# Side-chain substitutions in a minibinder for 5-formyltetrahydrofolate cyclo-ligase

A surface that mixes charged and nonpolar groups asks a binder to cover exposed hydrocarbon without stranding the charges beside it. This site on 5-formyltetrahydrofolate cyclo-ligase from Thermoactinomycetaceae posed that problem, with a helix carrying valine and leucine among arginines and acidic residues, next to loops bearing tyrosines. All structures and outcomes here were model predictions, and none was tested by experiment.

Target sequence: MGMGTEKDVLRVRLLEKRRGLDSVEAEKQSAGVCGVLGTEPRYREAGTVLFYMPHRGEVDVRPLMERSWREGKRVVLPRSVPRTRSLELYTIRSLDDLIRGAYGITEPRPSEARWIDPAEVEWAVVPGVGFDTNGYRLGYGAGYYDRFFAGPGTHVIRVGAAYTFQLVPTVHPEPHDQPMHAVATPGGILRPDRGEK

Starting minibinder, 86 residues: GPEEPLSDHAPELVLEAQVEMRRKARREGPEVLSGKSNEELLSAAASAIKRLFEEATGREITEEQVKAVLPERLDKAVPALRALLQ

Co-folded model of the target and the binder:
């Protein structure tokens, strides 16, 4: 059984758990994650921050987006470009600037959104199916965030947003996978030790 | 046509289909999946993707269109489903 199959098995198991998570508990954990993220110095210092719109039970980071607007930060959201598996980035001024796109994915409204160069982004909160204790992320297998952080977003300080169950011993990382700088759960922040000297 | 949105979102749709099929096996017994041939599992996965796609988009497609657009993704899904039943 190859490494790709191990990731797929784990994806299905974790998505099943996410689908079974009670909505009240999901809201409680999401609030905890937002609290942890909001205390991060690199978030507090950042003027331009990349978020995601929660989809299909992902950690709800919208409370932190609202705080970010109140603090005068530029809030950036991605729009997926499926043909190239890339992310285009747009500033938005409120949740009202969003529309429902294909497959129920909420995206920035073209007339209200402004494209932004990835070089301007300082900090990102990143969704995932799971994260491991070394900071590696398990996504949906489409490679959007991996391509972004390996290329135009390589400079971005990035923190995974996770429910408690989404933090696992391993996500079976591959040599090209881009780890998070930290993973936020309701219980606090995990900062992987990479043994730098 | 409908094939482009299907292909563009295939990773997500295949995973959701696998979750649906595993949940069904847990409710009804693992033999709902383990007793099926690979072709039967491919058809079950394609049927689940058809339903998920139609619910999300309001557009109709056929199982044949799903199988034609996503053969590589579906071929990978069968071993993963069988591993989850072990």
């Amino acid at each position: 059984m190859g490494m790709g199959t191990e990731k797929d098995v784990l994806r299905v198991r974790l998505l099943e758990k996410r689908r079974g998570l009670d909505s009240v508990e999901a809201e409680k954990q999401s609030a905890g994650v937002c609290g942890v993220l909001g205390t991060e110095p690199r978030y507090r210092e950042a003027g331009t921050v990349l978020f995601y719109m929660p989809h299909r039970g992902e950690v709800d980071v919208r409370p932190l987006m609202e705080r970010s607007w109140r603090e005068g930060k530029r809030v950036v959201l991605p729009r997926s470009v499926p043909r190239t598996r890339s992310l285009e980035l747009y500033t938005i001024r409120s949740l009202d600037d969003l529309i429902r796109g294909a497959y129920g994915i909420t995206e920035p409204r073209p007339s209200e959104a402004r494209w932004i160069d990835p070089a301007e982004v300082e900090w990102a909160v990143v969704p995932g199916v799971g994260f491991d204790t070394n900071g590696y992320r398990l996504g949906y297998g489409a490679g959007y965030y991996d391509r972004f952080f390996a290329g135009p977003g390589t400079h971005v300080i990035r923190v995974g947003a996770a429910y408690t169950f989404q933090l696992v011993p391993t996500v079976h990382p591959e040599p090209h996978d881009q780890p998070m700088h930290a993973v936020a759960t309701p219980g606090g922040i995990l900062r992987p030790d990479r043994g730098e000297k | 046509g409908p094939e482009e949105p299907l292909s563009d979102h295939a990773p997500e749709l295949v995973l959701e289909a696998q979750v649906e099929m595993r949940r069904k096996a847990r409710r009804e017994g693992p033999e709902v999946l383990s007793g099926k041939s690979n072709e039967e599992l491919l058809s079950a996965a394609a049927s689940a993707i058809k339903r998920l796609f139609e619910e999300a988009t309001g557009r109709e497609i056929t199982e044949e269109q799903v199988k034609a657009v996503l053969p590589e993704r579906l071929d990978k899904a069968v071993p993963a489903l069988r591993a989850l039943l072990q």

Each design made one substitution in the parent, meaning the best binder up to that point, and was compared with it.

## 1. Glu16→Ala

Against the target, the Glu16→Ala variant was predicted to perform worse than the parent. Glu16, in binder helix 1, had formed salt bridges with target Arg19 and Arg56. Alanine cannot pair with either, a likely cause, although the variant could not be placed reliably on the target.

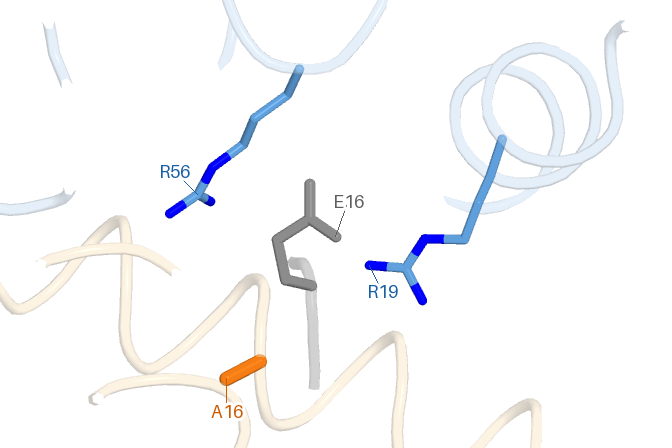
Glu16→Ala laid onto the parent's pose, with the old side chain gray, the new one orange, and target Arg19 and Arg56 blue. Only one of the repeated predictions is pictured each time, with dashes for its possible hydrogen bonds; the discussion ignores those that don't recur across predictions.

## 2. Asp8→Asn

The model output for Asp8→Asn was essentially unaltered binding. This helix 1 position stayed against target Pro82 but lost its backbone hydrogen bond to target Arg85. The salt bridge from binder Glu20 to target Arg19 also disappeared, suggesting that neither link was critical.

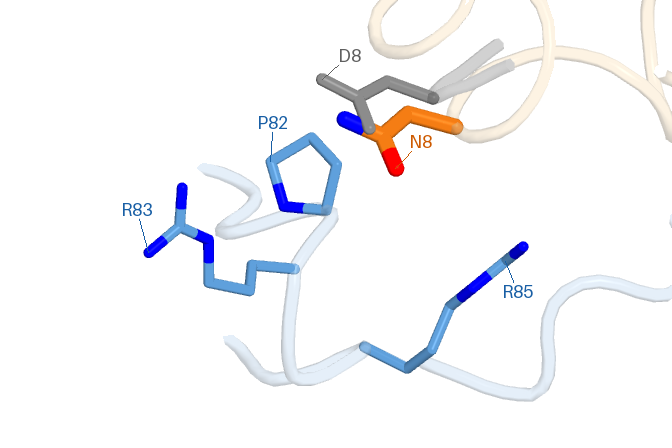
Asp8→Asn beside target Pro82, Arg83 and Arg85.

## 3. Leu15→Ala

With Leu15→Ala introduced, the predicted affinity fell. In helix 1, the binder's leucine had rested against target Arg11, Leu15 and Tyr140. No dependable pose emerged for the variant, but a methyl group would probably leave much of that patch uncovered.

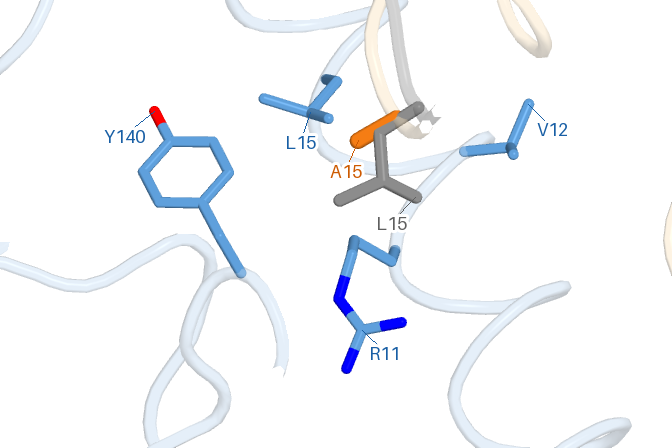
Leu15→Ala with target Arg11, Val12, Leu15 and Tyr140.

## 4. Arg26→Lys

The Arg26→Lys variant performed on par with the parent in the model. Lysine kept the salt bridge from helix 1 to target Glu16 and also lay against that residue, so either cation appeared to serve. Binder Val19 lost contact with target Leu15, and binder Glu20 its pairing with target Arg19.

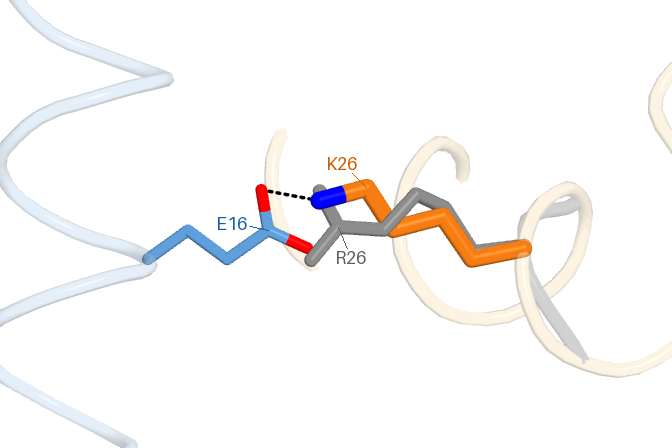
Arg26→Lys next to target Glu16.

## 5. Phe53→Tyr

For Phe53→Tyr, the model returned about the same binding. The phenylalanine in helix 3 had packed against target Tyr103, which the new tyrosine only grazed, and binder Glu20 again lost its bridge to target Arg19. The ring contact seemed to contribute little.

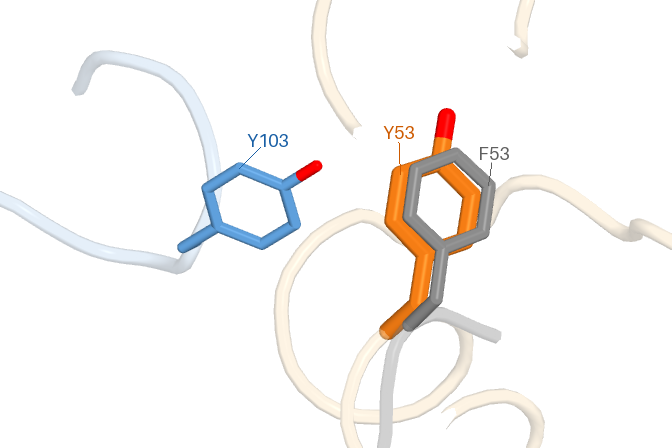
Phe53→Tyr near target Tyr103.

## 6. Glu16→Leu

With Glu16→Leu in place, the computed affinity dropped. The variant had no trustworthy pose to inspect. Since the larger leucine, like alanine, failed to replace glutamate, the charge facing target Arg19 and Arg56 probably mattered more than bulk.

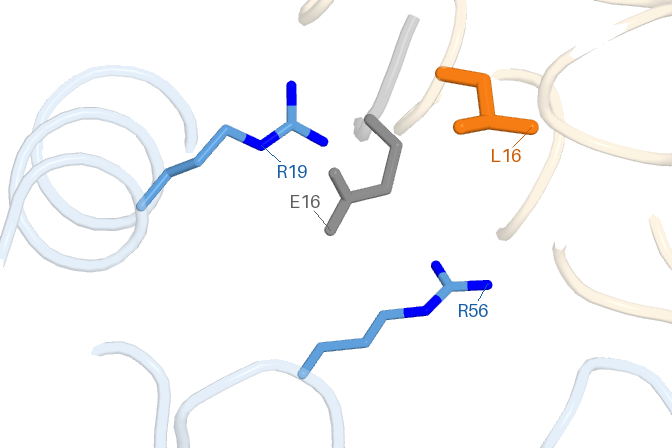
Glu16→Leu overlaid on the parent's pose, with target Arg19 and Arg56.

## 7. Pro5→Met

Against the target, the Pro5→Met variant was predicted to outperform the parent. Proline, early in helix 1, had made a backbone hydrogen bond to target Tyr103, whereas methionine merely brushed target Ala102 and Tyr103. These contacts did not explain the gain. Met5 was carried forward.

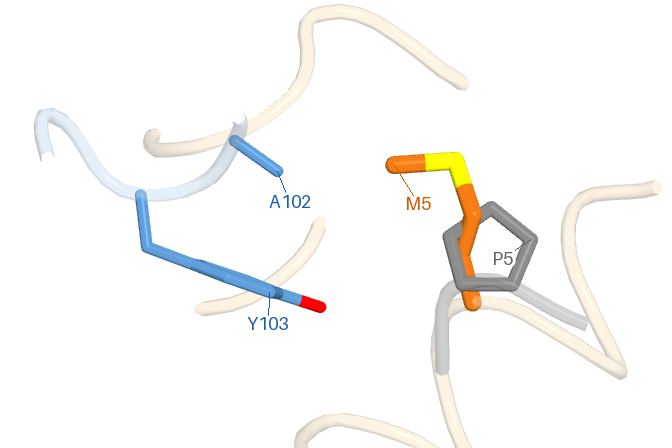
Pro5→Met beside target Ala102 and Tyr103.

## 8. Ala56→Gln

The model reported little change in binding for Ala56→Gln. Both side chains leaned on target Tyr103 from helix 3, and the added amide found no hydrogen-bonding partner on the target. Alanine stayed.

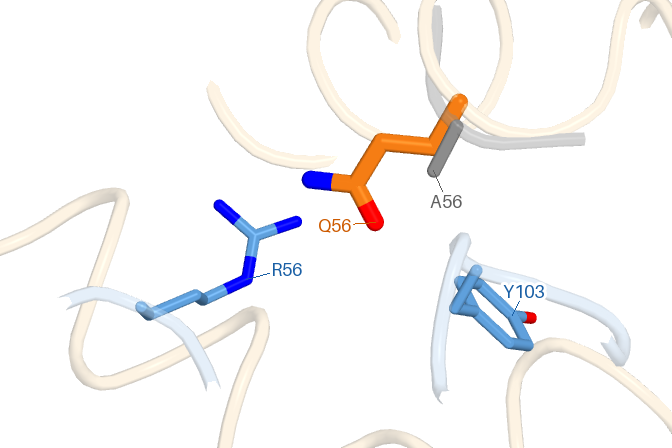
Ala56→Gln with target Arg56 and Tyr103.

## 9. His9→Ile

With His9→Ile introduced in helix 1, the predicted affinity held steady. Isoleucine kept histidine's contact with target Tyr103. Binder Met5 settled against target Ala102 and Tyr103, and binder Asp8 gained a hydrogen bond to that tyrosine, but binder Leu13, Phe53 and Ala56 lost their packing on it. The changes may have cancelled, and histidine was retained.

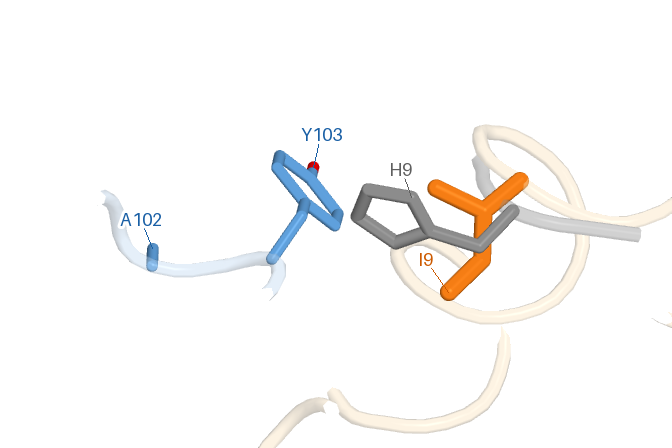
His9→Ile near target Ala102 and Tyr103.

## 10. Ala80→Val

The Ala80→Val variant performed far better than the parent in the model. From helix 5, alanine had scarcely reached target Thr5, Asp8 and Val9, while valine packed against them all, probably filling a gap with its branched side chain.

Elsewhere, binder Leu15 and Arg22 gained contact with target Val12, and binder Met5 with target Ala102. Binder Val19 and Phe53 drew away from target Glu16 and Tyr103, respectively. Val80 joined Met5 in the parent.

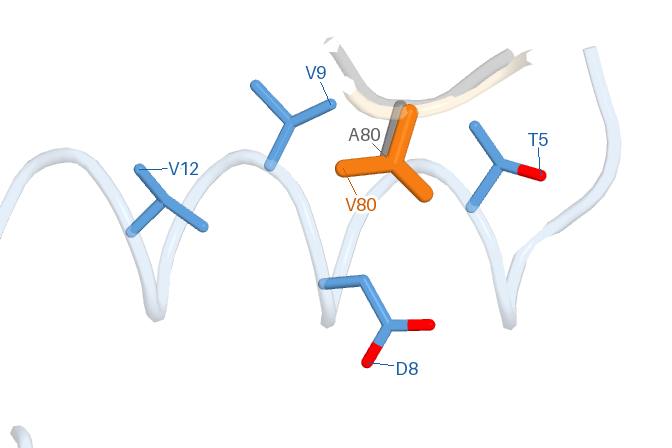
Ala80→Val with target Thr5, Asp8, Val9 and Val12.

## 11. Ala56→Gln

Model output for Ala56→Gln in the Val80 parent showed roughly unaltered binding. Alanine's packing on target Tyr103 gave way to glancing contacts with target Arg56, Ala102, Tyr103 and Gly104, apparently an even trade. The substitution was not kept.

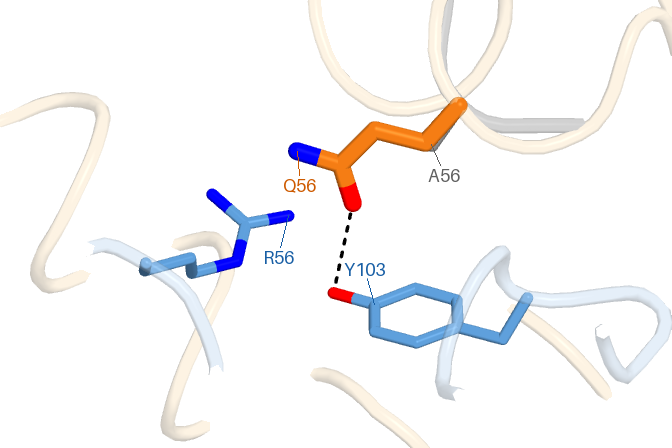
Ala56→Gln beside target Arg56 and Tyr103.

## 12. Leu15→Glu

With Leu15→Glu introduced, the expected affinity fell sharply. In this parent, leucine had covered target Arg11, Val12, Leu15 and Tyr140. The variant's pose was uncertain, but burying a carboxylate on that largely nonpolar patch would be costly. Together with the alanine result, this pointed to a need for hydrophobic bulk.

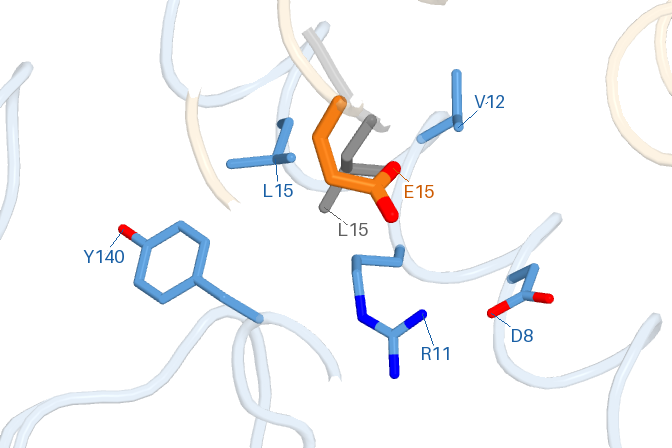
Leu15→Glu with target Asp8, Arg11, Val12, Leu15 and Tyr140.

## 13. Gln18→Arg

Against the target, the Gln18→Arg variant was predicted to fare far worse than the parent. Arginine kept glutamine's contact from helix 1 to target Val12 and added packing and a salt bridge with target Asp8. Those seemingly favorable contacts left the loss unexplained, a reminder that a new ion pair does not guarantee a better design.

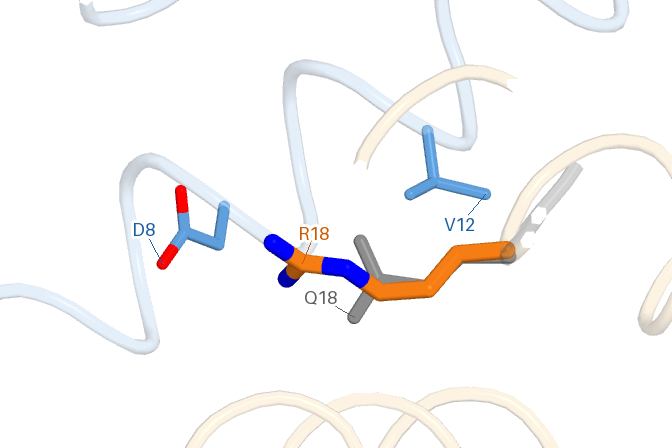
Gln18→Arg next to target Asp8 and Val12.

## 14. Glu12→Asp

For Glu12→Asp, the model indicated impaired binding. Glutamate in helix 1 had lain against target Tyr140, which aspartate, shorter by one methylene, hardly reached. Binder Met5 also lost contact with target Ala102. With charge conserved, length was the likelier cause.

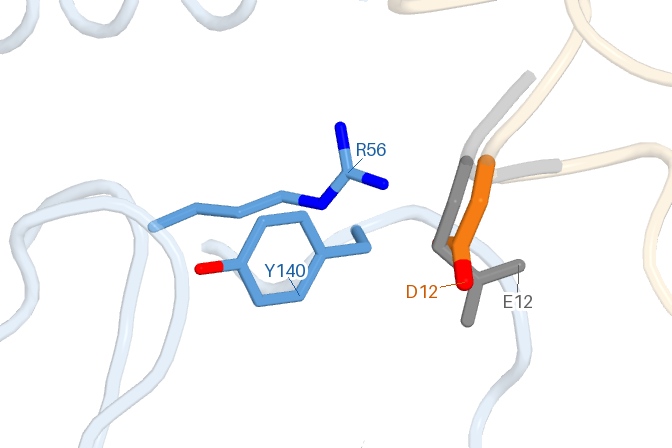
Glu12→Asp with target Arg56 and Tyr140.

## 15. Arg22→Leu

With Arg22→Leu introduced in helix 1, the predicted affinity rose. Arginine had contacted target Val12 and formed a salt bridge with target Glu16, but it also sat near the positive charge of target Arg13. Leucine only skimmed target Val12 and Glu16, so relief of repulsion may have outweighed the lost bridge.

Binder Val19 and Arg26 gained packing on target Glu16 as binder Arg23 lost it. Binder Pro11 met target Gly141, and binder Leu15 left target Val12. Leu22 was carried forward.

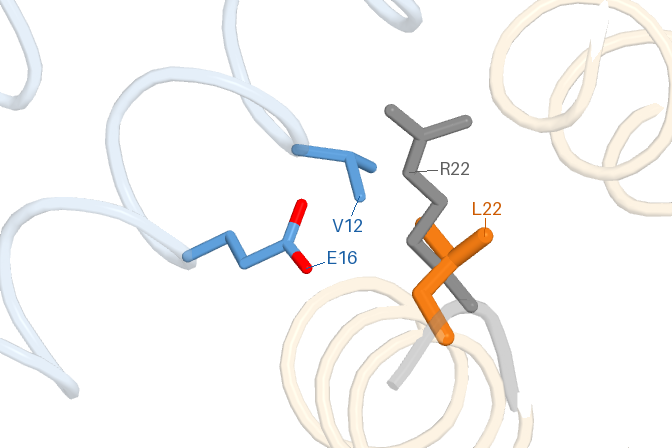
Arg22→Leu beside target Val12 and Glu16.

## 16. Glu16→Leu

The Glu16→Leu variant performed worse in the model than its Leu22 parent. Leucine still lay against target Arg56 but could not keep glutamate's salt bridge to it, and binder Pro11 lost contact with target Gly141. Binder Glu12 paired with the arginine instead, apparently without making up for the missing charge at position 16.

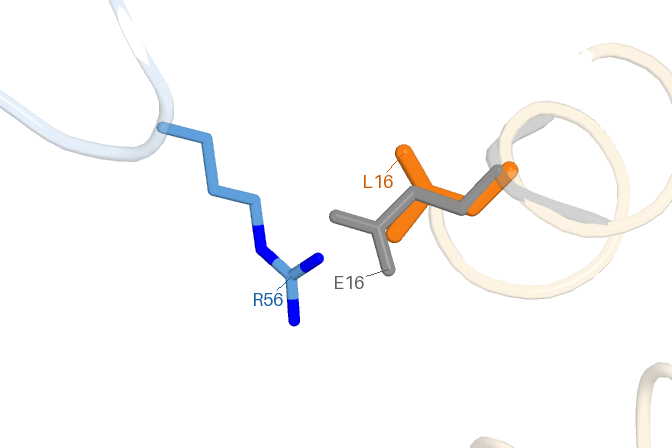
Glu16→Leu next to target Arg56.

## 17. Ala56→Gln

Modelled binding for Ala56→Gln in the Leu22 parent was about unchanged. Glutamine kept the contact with target Tyr103 and added a hydrogen bond to target Arg56, while binder Pro11 parted from target Gly141. The new bond may have done little more than replace one to water.

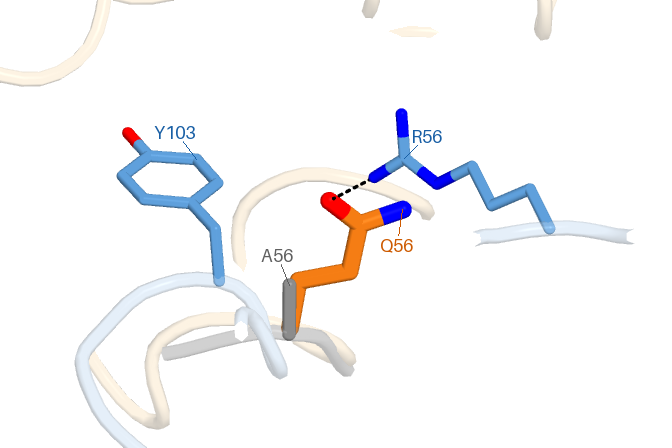
Ala56→Gln near target Arg56 and Tyr103.

## 18. His9→Leu

With His9→Leu introduced, the computed affinity stayed level. Like histidine and isoleucine, leucine rested on target Tyr103. Binder Asp8 gained packing and a hydrogen bond there as binder Ala56 and Thr57 lost contact. Binder Ala56 also made a backbone hydrogen bond to target Arg100, and binder Pro11 left target Gly141. The region seemed to accept several comparable arrangements.

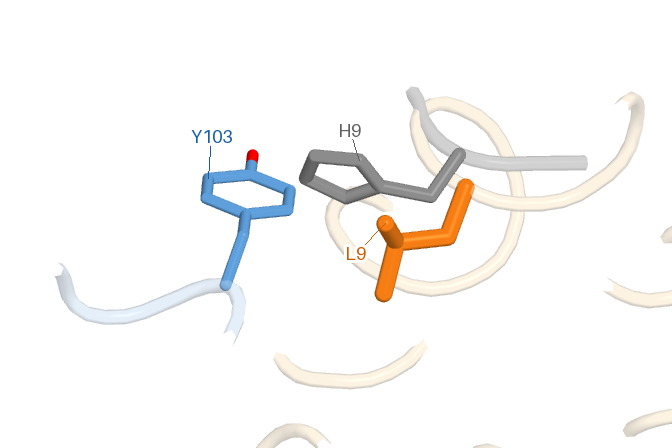
His9→Leu beside target Tyr103.

## The best design and what the predictions favored

Design 15, combining Pro5→Met, Arg22→Leu and Ala80→Val, was the best overall. It was predicted to bind far better than the start, with a confidently modelled interface.

Final sequence: GPEEMLSDHAPELVLEAQVEMLRKARREGPEVLSGKSNEELLSAAASAIKRLFEEATGREITEEQVKAVLPERLDKAVPVLRALLQ

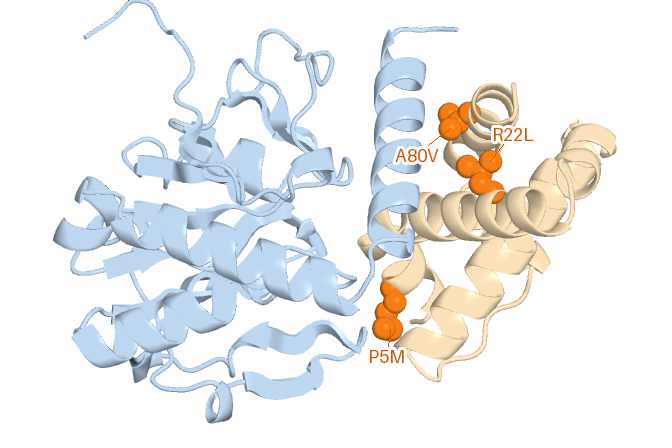
The final complex, with the target pale blue, the binder pale orange and the side chains that differ from the start as orange spheres.

The predictions favored an interface carried by binder helix 1, with a large hydrophobic side chain at position 15, an acid at 16 facing target Arg56, and glutamate's length at 12 to reach target Tyr140. Binder Val19 and Leu84 also lay against the target helix, but were never varied. The largest gain came in helix 5, from valine at 80 against target Asp8 and Val9. Leucine was preferred to arginine at binder position 22, near target Arg13, and methionine to proline at 5, for unclear reasons.

Binder positions 8, 9, 26, 53 and 56 tolerated the substitutions tried without benefiting from them. The changes to avoid in the binder, according to the model, were a small or acidic residue at 15, loss of the carboxylate at 16, a shorter acid at 12 and arginine at 18.